# Side-chain replacements in a nanobody against a DUF4214 protein

The surface this nanobody covers is mostly helical, with a short loop running between helices. It belongs to a DUF4214 domain-containing protein from Thermotogales, and it mixes methionine, valine and aromatic side chains with charged and polar ones.

Target sequence: MEELKAIASACITDNRIYEIVYTISRMSEGDLQNFRSKVVGYFMARNSPEDMEAYKFYKIILEDENAKKVLELYEEIKNRKGQ

Starting nanobody: QVQLVESGGGLVQPGGSLRLSCAASGFTIGSNERLPEGWFRQAPGQGLEAVAAILVNTNFKYYADSVKGRFTISRDNSKNTLYLQMNSLRAEDTAVYYCAAKIYYDDDSRIVKVYWGQGTLVTVSS

Co-folded model of the target and the binder:
């Protein structure tokens, strides 16, 4: 839950992160499975601290319905701060 | 101490099948559950190619395009063993196959150590 809130806050400050999360949240089950495969393969060969940070992000948003949960939190944060 | 031991390689004719095993010791399923583990191969005179990988806690799987539909990665958690089922083998699958696993080296999960098996030779020849 704290990881999801952190990503939601990042979506507010960085539109690129928002677009990634939004795109994943709208994927069909088949497209989601294909993207999960690409992420596993891409990060299988990569070990730098920067790559591990990117891997953590993708692992979190690709599990369960986490992309949708992040967008719910994003809207909650935006509504509170936007008044 | 972490150790990976491959087995199951050998000589097989085109169209045949082999099942590779990678037995892990010195760590248990779950200690690296959020990191991919899998198989690489190196053909004579070629670089290392990622063949298949699995993320154990989610069962997300990756296959190289060259092996999709022919190879299947799986894991038996009770035996702490990773498998690669290789069907419809072709001459271009000839390589030394290595299993690899990653373990976080630090408490903040930013630094990984990669462990490699010794390799098992697969030869596909008429």
């Amino acid at each position: 839950m704290e990881e999801l809130k952190a990503i939601a806050s990042a979506c507010i400050t960085d539109n690129r992160i928002y677009e990634i999360v939004y795109t994943i949240s709208r994927m069909s089950e088949g497209d989601l499975q294909n993207f999960r495969s690409k992420v596993v393969g891409y990060f299988m060969a990569r070990n730098s601290p920067e790559d591990m940070e990117a891997y953590k992000f993708y692992k979190i948003i690709l599990e369960d319905e986490n992309a949708k949960k992040v967008l719910e939190l994003y809207e909650e944060i935006k509504n509170r701060k936007g008044q | 101490q972490v150790q990976l031991v491959e087995s199951g390689g050998g000589l097989v004719q085109p169209g045949g099948s082999l099942r590779l095993s990678c037995a892990a010791s010195g760590f248990t399923i779950g200690s690296n559950e959020r990191l991919p583990e899998g198989w690489f191969r190196q053909a004579p005179g070629q670089g290392l190619e990622a063949v298949a990988a699995i993320l154990v806690n989610t069962n997300f799987k990756y296959y190289a395009d060259s092996v999709k539909g022919r190879f299947t990665i799986s894991r038996d958690n009770s035996k702490n063993t990773l498998y690669l089922q290789m069907n419809s083998l072709r001459a271009e699958d000839t390589a030394v196959y290595y299993c690899a696993a990653k373990i976080y080296y630090d408490d903040d999960s930013r630094i990984v150590k990669v462990y490699w098996g010794q390799g098992t030779l697969v030869t596909v020849s008429s």

The structures, and the effect of every sequence change, are inferred by computation and have not been measured. Residues are numbered sequentially along each chain, without an antibody numbering scheme, and replacements are always in the binder. Each mutant is built on the running best and compared with it, beginning with the starting nanobody.

## F60T and V112L

Together, F60T in CDR2 and V112L in CDR3 give a large predicted loss. In the starting design, binder F60 rests against target R36, V40 and L62, while binder V112 meets target N47 and M52. The mutant cannot be placed reliably on the target. Threonine may be too small and polar to stand in for the ring, though either replacement could be responsible.

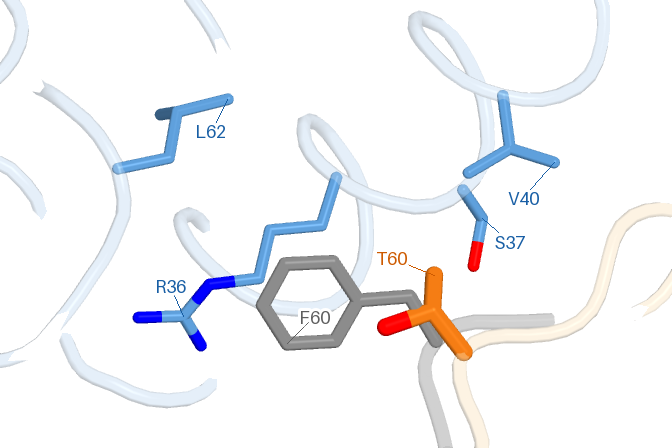
F60T beside target R36, S37, V40 and L62, with the old side chain gray, the new one orange and target residues blue. In every panel, a dashed line is a polar contact in that particular model; the description keeps to bonds found in a majority of the models.

## P36I and L55I

P36I in CDR1 and L55I in CDR2 bring a large predicted gain, and both are carried forward. Binder P36 touches target V40, M44 and Y55; isoleucine keeps the last two and trades V40 for F43. Binder L55 only grazes target V40 and Y55, whereas isoleucine settles against both and against target K59.

Binder Y104 also gains contact with target M52, although backbone hydrogen bonds to target Y55 and K56 disappear. A closer hydrophobic fit plausibly outweighs those bonds.

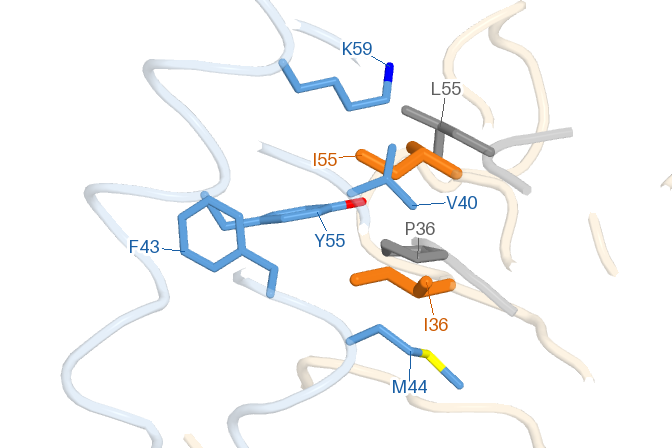
P36I and L55I with target V40, F43, M44, Y55 and K59.

## L35I and Y104G

Combining L35I in CDR1 with Y104G in CDR3 produces a large predicted loss. Binder position 35 only brushes target Y55 with either side chain. Binder Y104, however, lies against target M52, and glycine keeps no lasting contact. Removing the ring is the likelier cause, since it sacrifices packing and may loosen the loop.

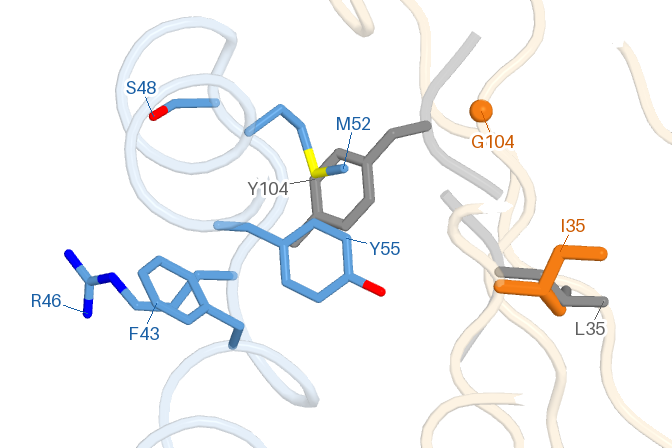
Y104G and L35I with target F43, R46, S48, M52 and Y55.

## N59P and Y62F

The CDR2 pair N59P and Y62F leads to a large predicted loss. In the running best, binder N59 skims target Q33 and R36, and binder Y62 covers target V40 and G41. The mutant has no dependable placement, so its contacts cannot explain the result. Proline might distort the loop, or the tyrosine hydroxyl might be missed.

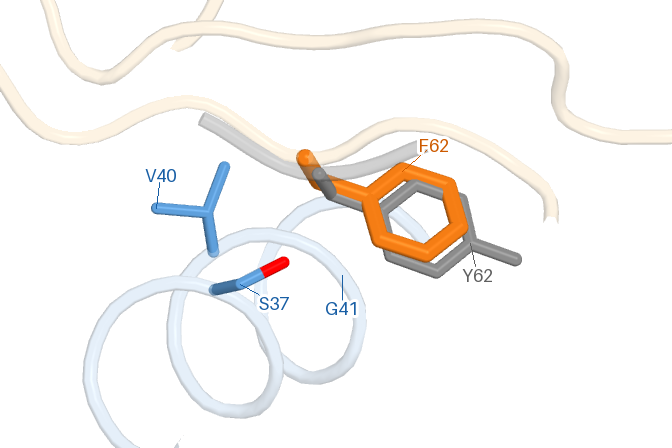
Y62F beside target S37, V40 and G41.

## Y105R and D106E

With Y105R and D106E in CDR3, the prediction is essentially unchanged, and the running best stays. Neither side chain at binder position 105 holds a steady contact. Binder D106 forms a salt bridge with target K56 but also sits near the negative target E53. Glutamate gives up both the attraction and the repulsion, which may roughly cancel.

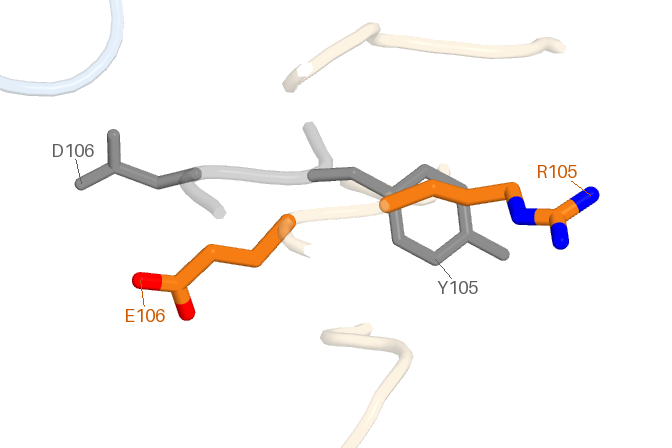
D106E and Y105R, with the old binder laid onto the new pose and no target residue near enough to draw.

## T58E and Y105L

For T58E in CDR2 with Y105L in CDR3, the predicted loss is large. Binder T58 leans on target K59, while binder Y105 has no consistent partner. Glutamate might seem a natural match for lysine, but target E63 is also nearby and could repel it. That remains a guess, because the mutant's position on the target is uncertain and Y105L may contribute.

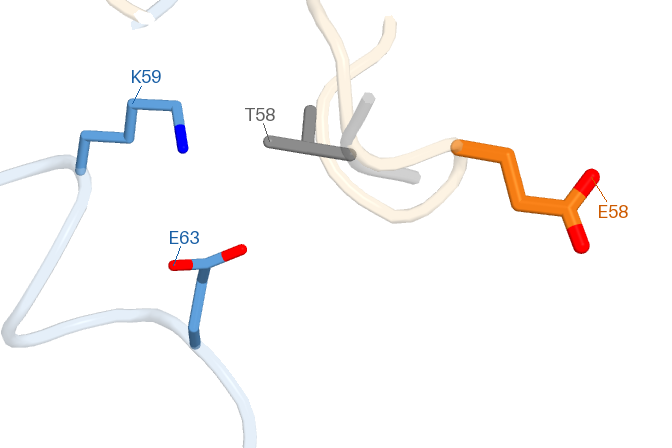
T58E near target K59 and E63, with the mutant laid onto the earlier design's pose.

## R34D, N57S and V114T

R34D, N57S and V114T, one in each CDR, yield a predicted gain and enter the running best. Binder R34 hardly reaches target Y55; aspartate contacts it and forms a salt bridge with target K59, whose positive charge suits an acid better than an arginine. Binder T114 uses its new hydroxyl group to hydrogen-bond with target N47, and binder position 57 remains peripheral.

Either new polar interaction could account for the gain, which comes even though binder K102 loses hydrogen bonds to the backbone of target F43 and M44.

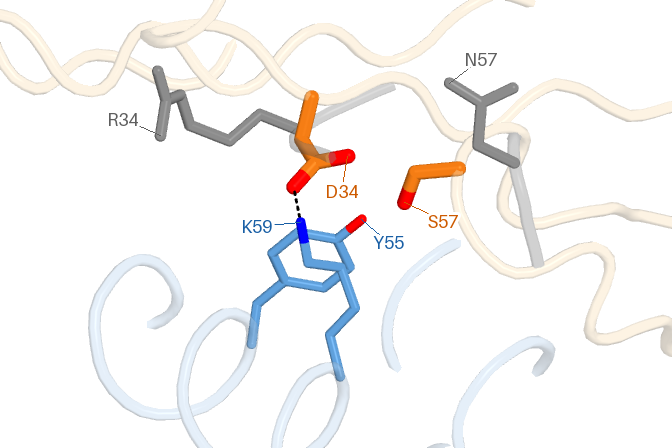
R34D and N57S with target Y55 and K59.

## I36L, Y104R and R110G

The mutant carrying I36L, Y104R and R110G shows a large predicted loss. All three positions are engaged in the running best: binder I36 with target F43, M44 and Y55, binder Y104 with target M52 and Y55, and binder R110 in a salt bridge with target E53. No trustworthy pose emerges for the mutant. Losing a ring and a salt bridge from CDR3 is chemically more drastic than exchanging isoleucine for leucine, but the effects are not separated here.

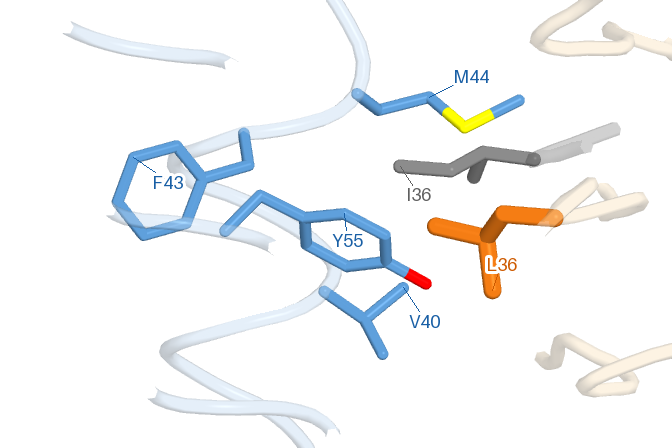
I36L among target V40, F43, M44 and Y55.

## D34Y and E37I

In CDR1, D34Y and E37I deliver a predicted gain, and both are kept. Tyrosine gives up the aspartate's salt bridge but spreads across target Y55, K56 and K59, with a backbone hydrogen bond to Y55. Neighbouring binder E33 takes over the salt bridge to target K59, so the loop appears to add packing while retaining a charge pair. Binder position 37 has only a glancing contact with target M44 before and after.

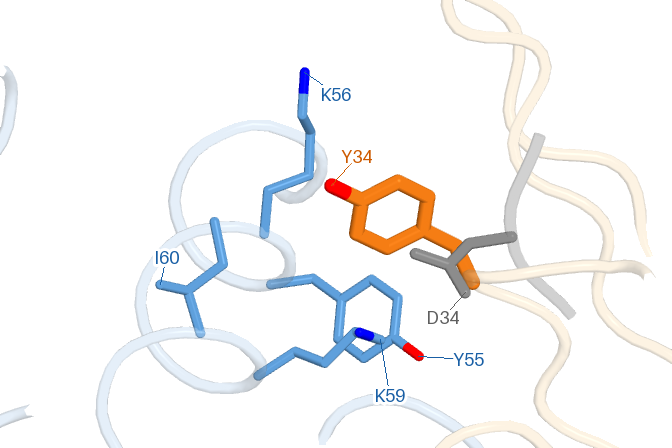
D34Y with target Y55, K56, K59 and I60.

## Y34Q and Y105L

Introducing Y34Q and Y105L causes a predicted loss. Glutamine only skims target Y55, K56 and K59, and the salt bridge from binder E33 to target K59 gives way to a backbone hydrogen bond. Binder position 105 scarcely meets target M52 either way, so the contacts point toward the missing ring at position 34.

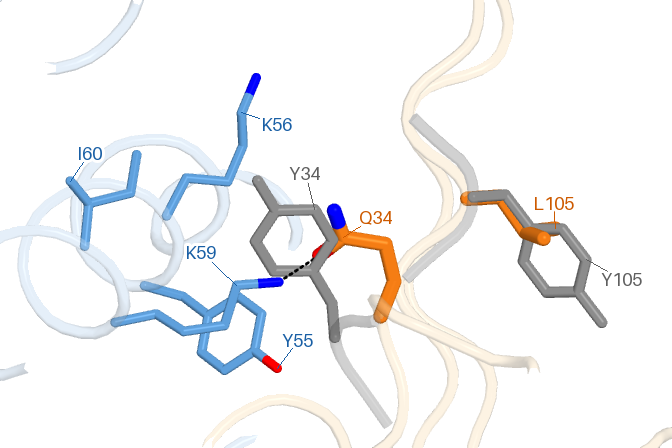
Y34Q and Y105L with target Y55, K56, K59 and I60.

## D106Q and R110M

D106Q and R110M remove two CDR3 charges, and a predicted loss follows. Binder Q106 has a hydrogen bond to target K56 in place of a salt bridge. Binder M110 still touches target M52 but cannot pair with target E53 as arginine does. The backbone hydrogen bond between binder Y34 and target Y55 also goes. Charge pairing probably helps here, though the two bridges need not matter equally.

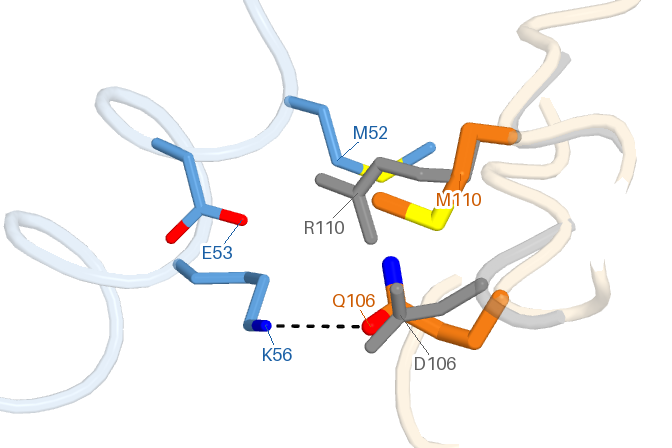
R110M and D106Q with target M52, E53 and K56.

## I36L, K61I and I111T

I36L, K61I and I111T leave the prediction about level and are not retained. Binder L36 meets the same target residues as isoleucine: F43, M44 and Y55. Binder position 61 bonds to target S37 through its backbone, which survives the replacement, and binder position 111 stays at the fringe of target M52. The tolerance of leucine suggests that Y104R, R110G or both drive the earlier loss involving I36L.

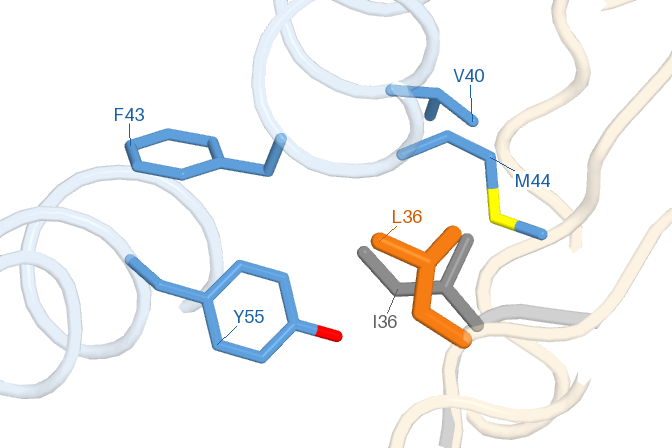
I36L with target V40, F43, M44 and Y55.

## Y34L and F60T

Pairing Y34L with F60T results in a large predicted loss. Two rings go at once: binder Y34 from target Y55, K56 and K59, and binder F60 from target R36, L62 and E63. The mutant finds no convincing position on the target. Both mutants containing F60T share this behaviour, which casts suspicion on it without isolating it.

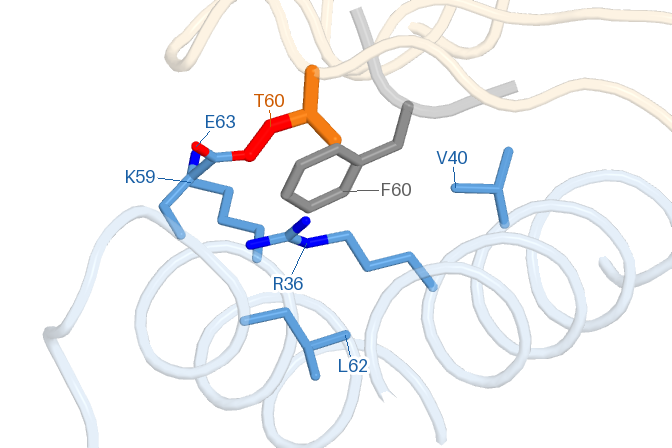
F60T with target R36, V40, K59, L62 and E63.

## Y34T and I54V

Y34T in CDR1 and I54V in CDR2 incur a large predicted loss. Threonine holds none of the tyrosine's contacts, and binder E33 loses its salt bridge to target K59. Binder L35 gains contacts with target M52 and Y55, apparently too little to compensate. Since binder position 54 only brushes target V40 in either form, the lost ring is the more visible explanation.

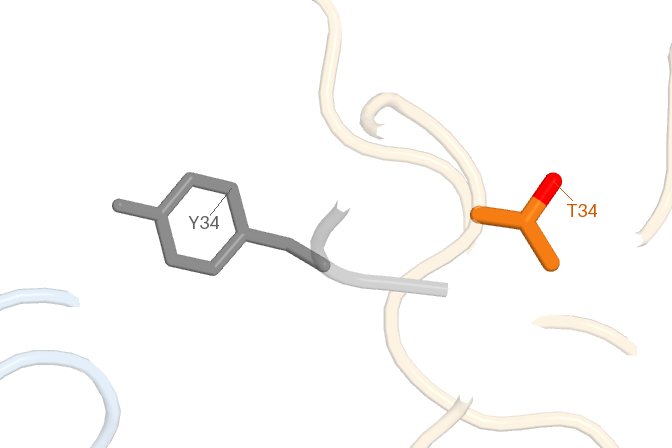
Y34T, with the old binder laid onto the new pose and no target residue close enough to show.

## Y62W and D106L

Y62W and D106L make little predicted difference, so the running best stands. Binder W62 covers target S37, V40 and G41 as tyrosine does, and glycine's lack of a side chain plausibly leaves room for either ring. Binder L106 keeps contact with target M52 while shedding both the bridge to target K56 and the repulsion from target E53. The charge at binder position 106 thus looks dispensable, which points toward R110M in the D106Q and R110M mutant.

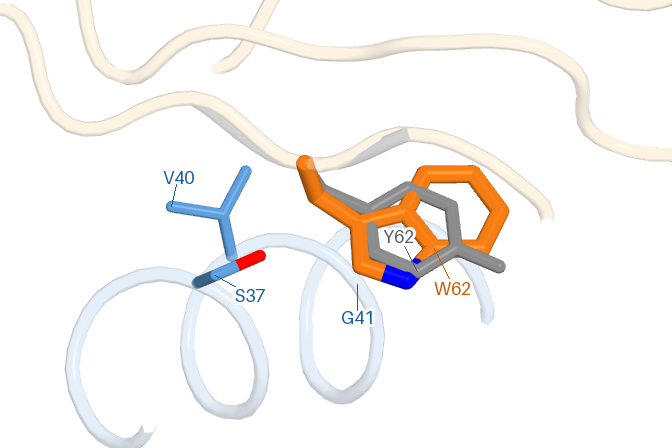
Y62W beside target S37, V40 and G41.

## Y34W and K61S

After Y34W and K61S the prediction holds roughly steady, and neither is carried forward. Tryptophan preserves the tyrosine's contacts and also reaches target I60, consistent with this site accepting either large ring. Binder S61 retains the backbone hydrogen bond to target S37.

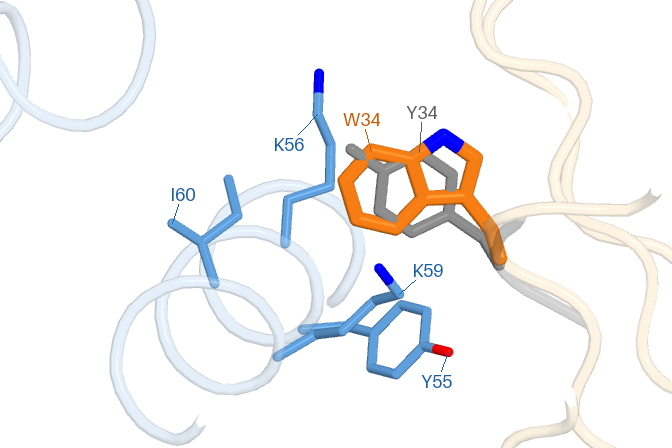
Y34W with target Y55, K56, K59 and I60.

## I36Y and D106Y

Two new tyrosines, I36Y and D106Y, give a large predicted loss. Binder Y36 keeps the isoleucine's partners and adds hydrogen bonds to the backbone of target V40 and M44. Binder Y106 bonds to the backbone of target M52 but forfeits the salt bridge to target K56.

Meanwhile, binder K102 stops packing against target F43 and M44, and binder R110 leaves target M52. The bulkier rings may displace these side chains, so added hydrogen bonds need not mean a better fit.

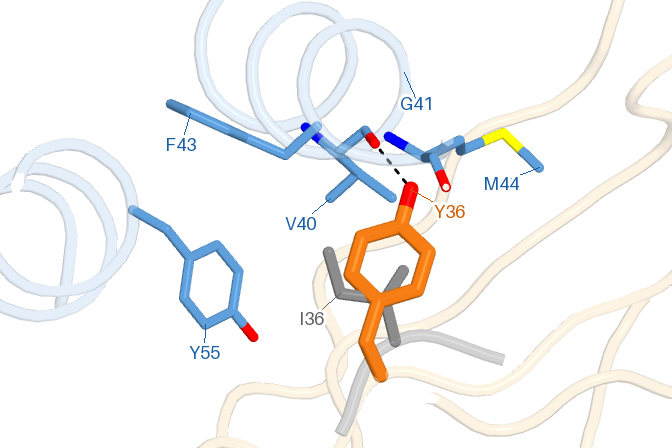
I36Y among target V40, G41, F43, M44 and Y55.

## The overall best design

The best design is the one reached with D34Y and E37I. Relative to the start it carries R34Y, P36I, E37I, L55I, N57S and V114T, amounting to a large predicted gain with a confidently modelled interface.

Final sequence: QVQLVESGGGLVQPGGSLRLSCAASGFTIGSNEYLIIGWFRQAPGQGLEAVAAIIVSTNFKYYADSVKGRFTISRDNSKNTLYLQMNSLRAEDTAVYYCAAKIYYDDDSRIVKTYWGQGTLVTVSS

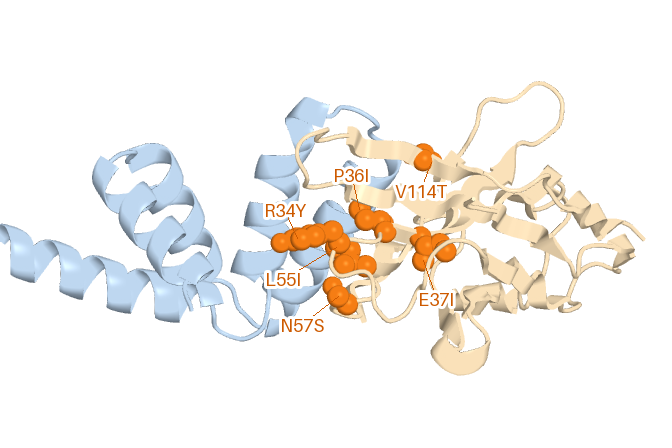
The whole final complex, with the target pale blue, the binder pale orange and side chains that differ from the start as orange spheres.

## What this target wants from a binder

The predictions favor hydrophobic coverage of target V40, F43, M44 and Y55. Binder I36 and I55 supply much of it, with leucine tolerated at position 36, while binder F40 and A53 also meet target M44. Around this centre they favor rings on the binder: tyrosine or tryptophan at 34 and 62, phenylalanine at 60 and tyrosine at 104.

At the polar edges, the favored design pairs binder E33 with target K59 and binder R110 with target E53, and binder K102 and T114 hydrogen-bond to target N47. Binder position 61, which bonds through its backbone, accepts varied side chains, and position 106 tolerates glutamate or leucine.

The predictions discourage removing the rings at binder positions 34, 60 and 104, placing tyrosine at 36 or neutralizing 110, and more tentatively glutamate at 58 or proline at 59. Because every mutant combines replacements, each of these single-position preferences is an inference.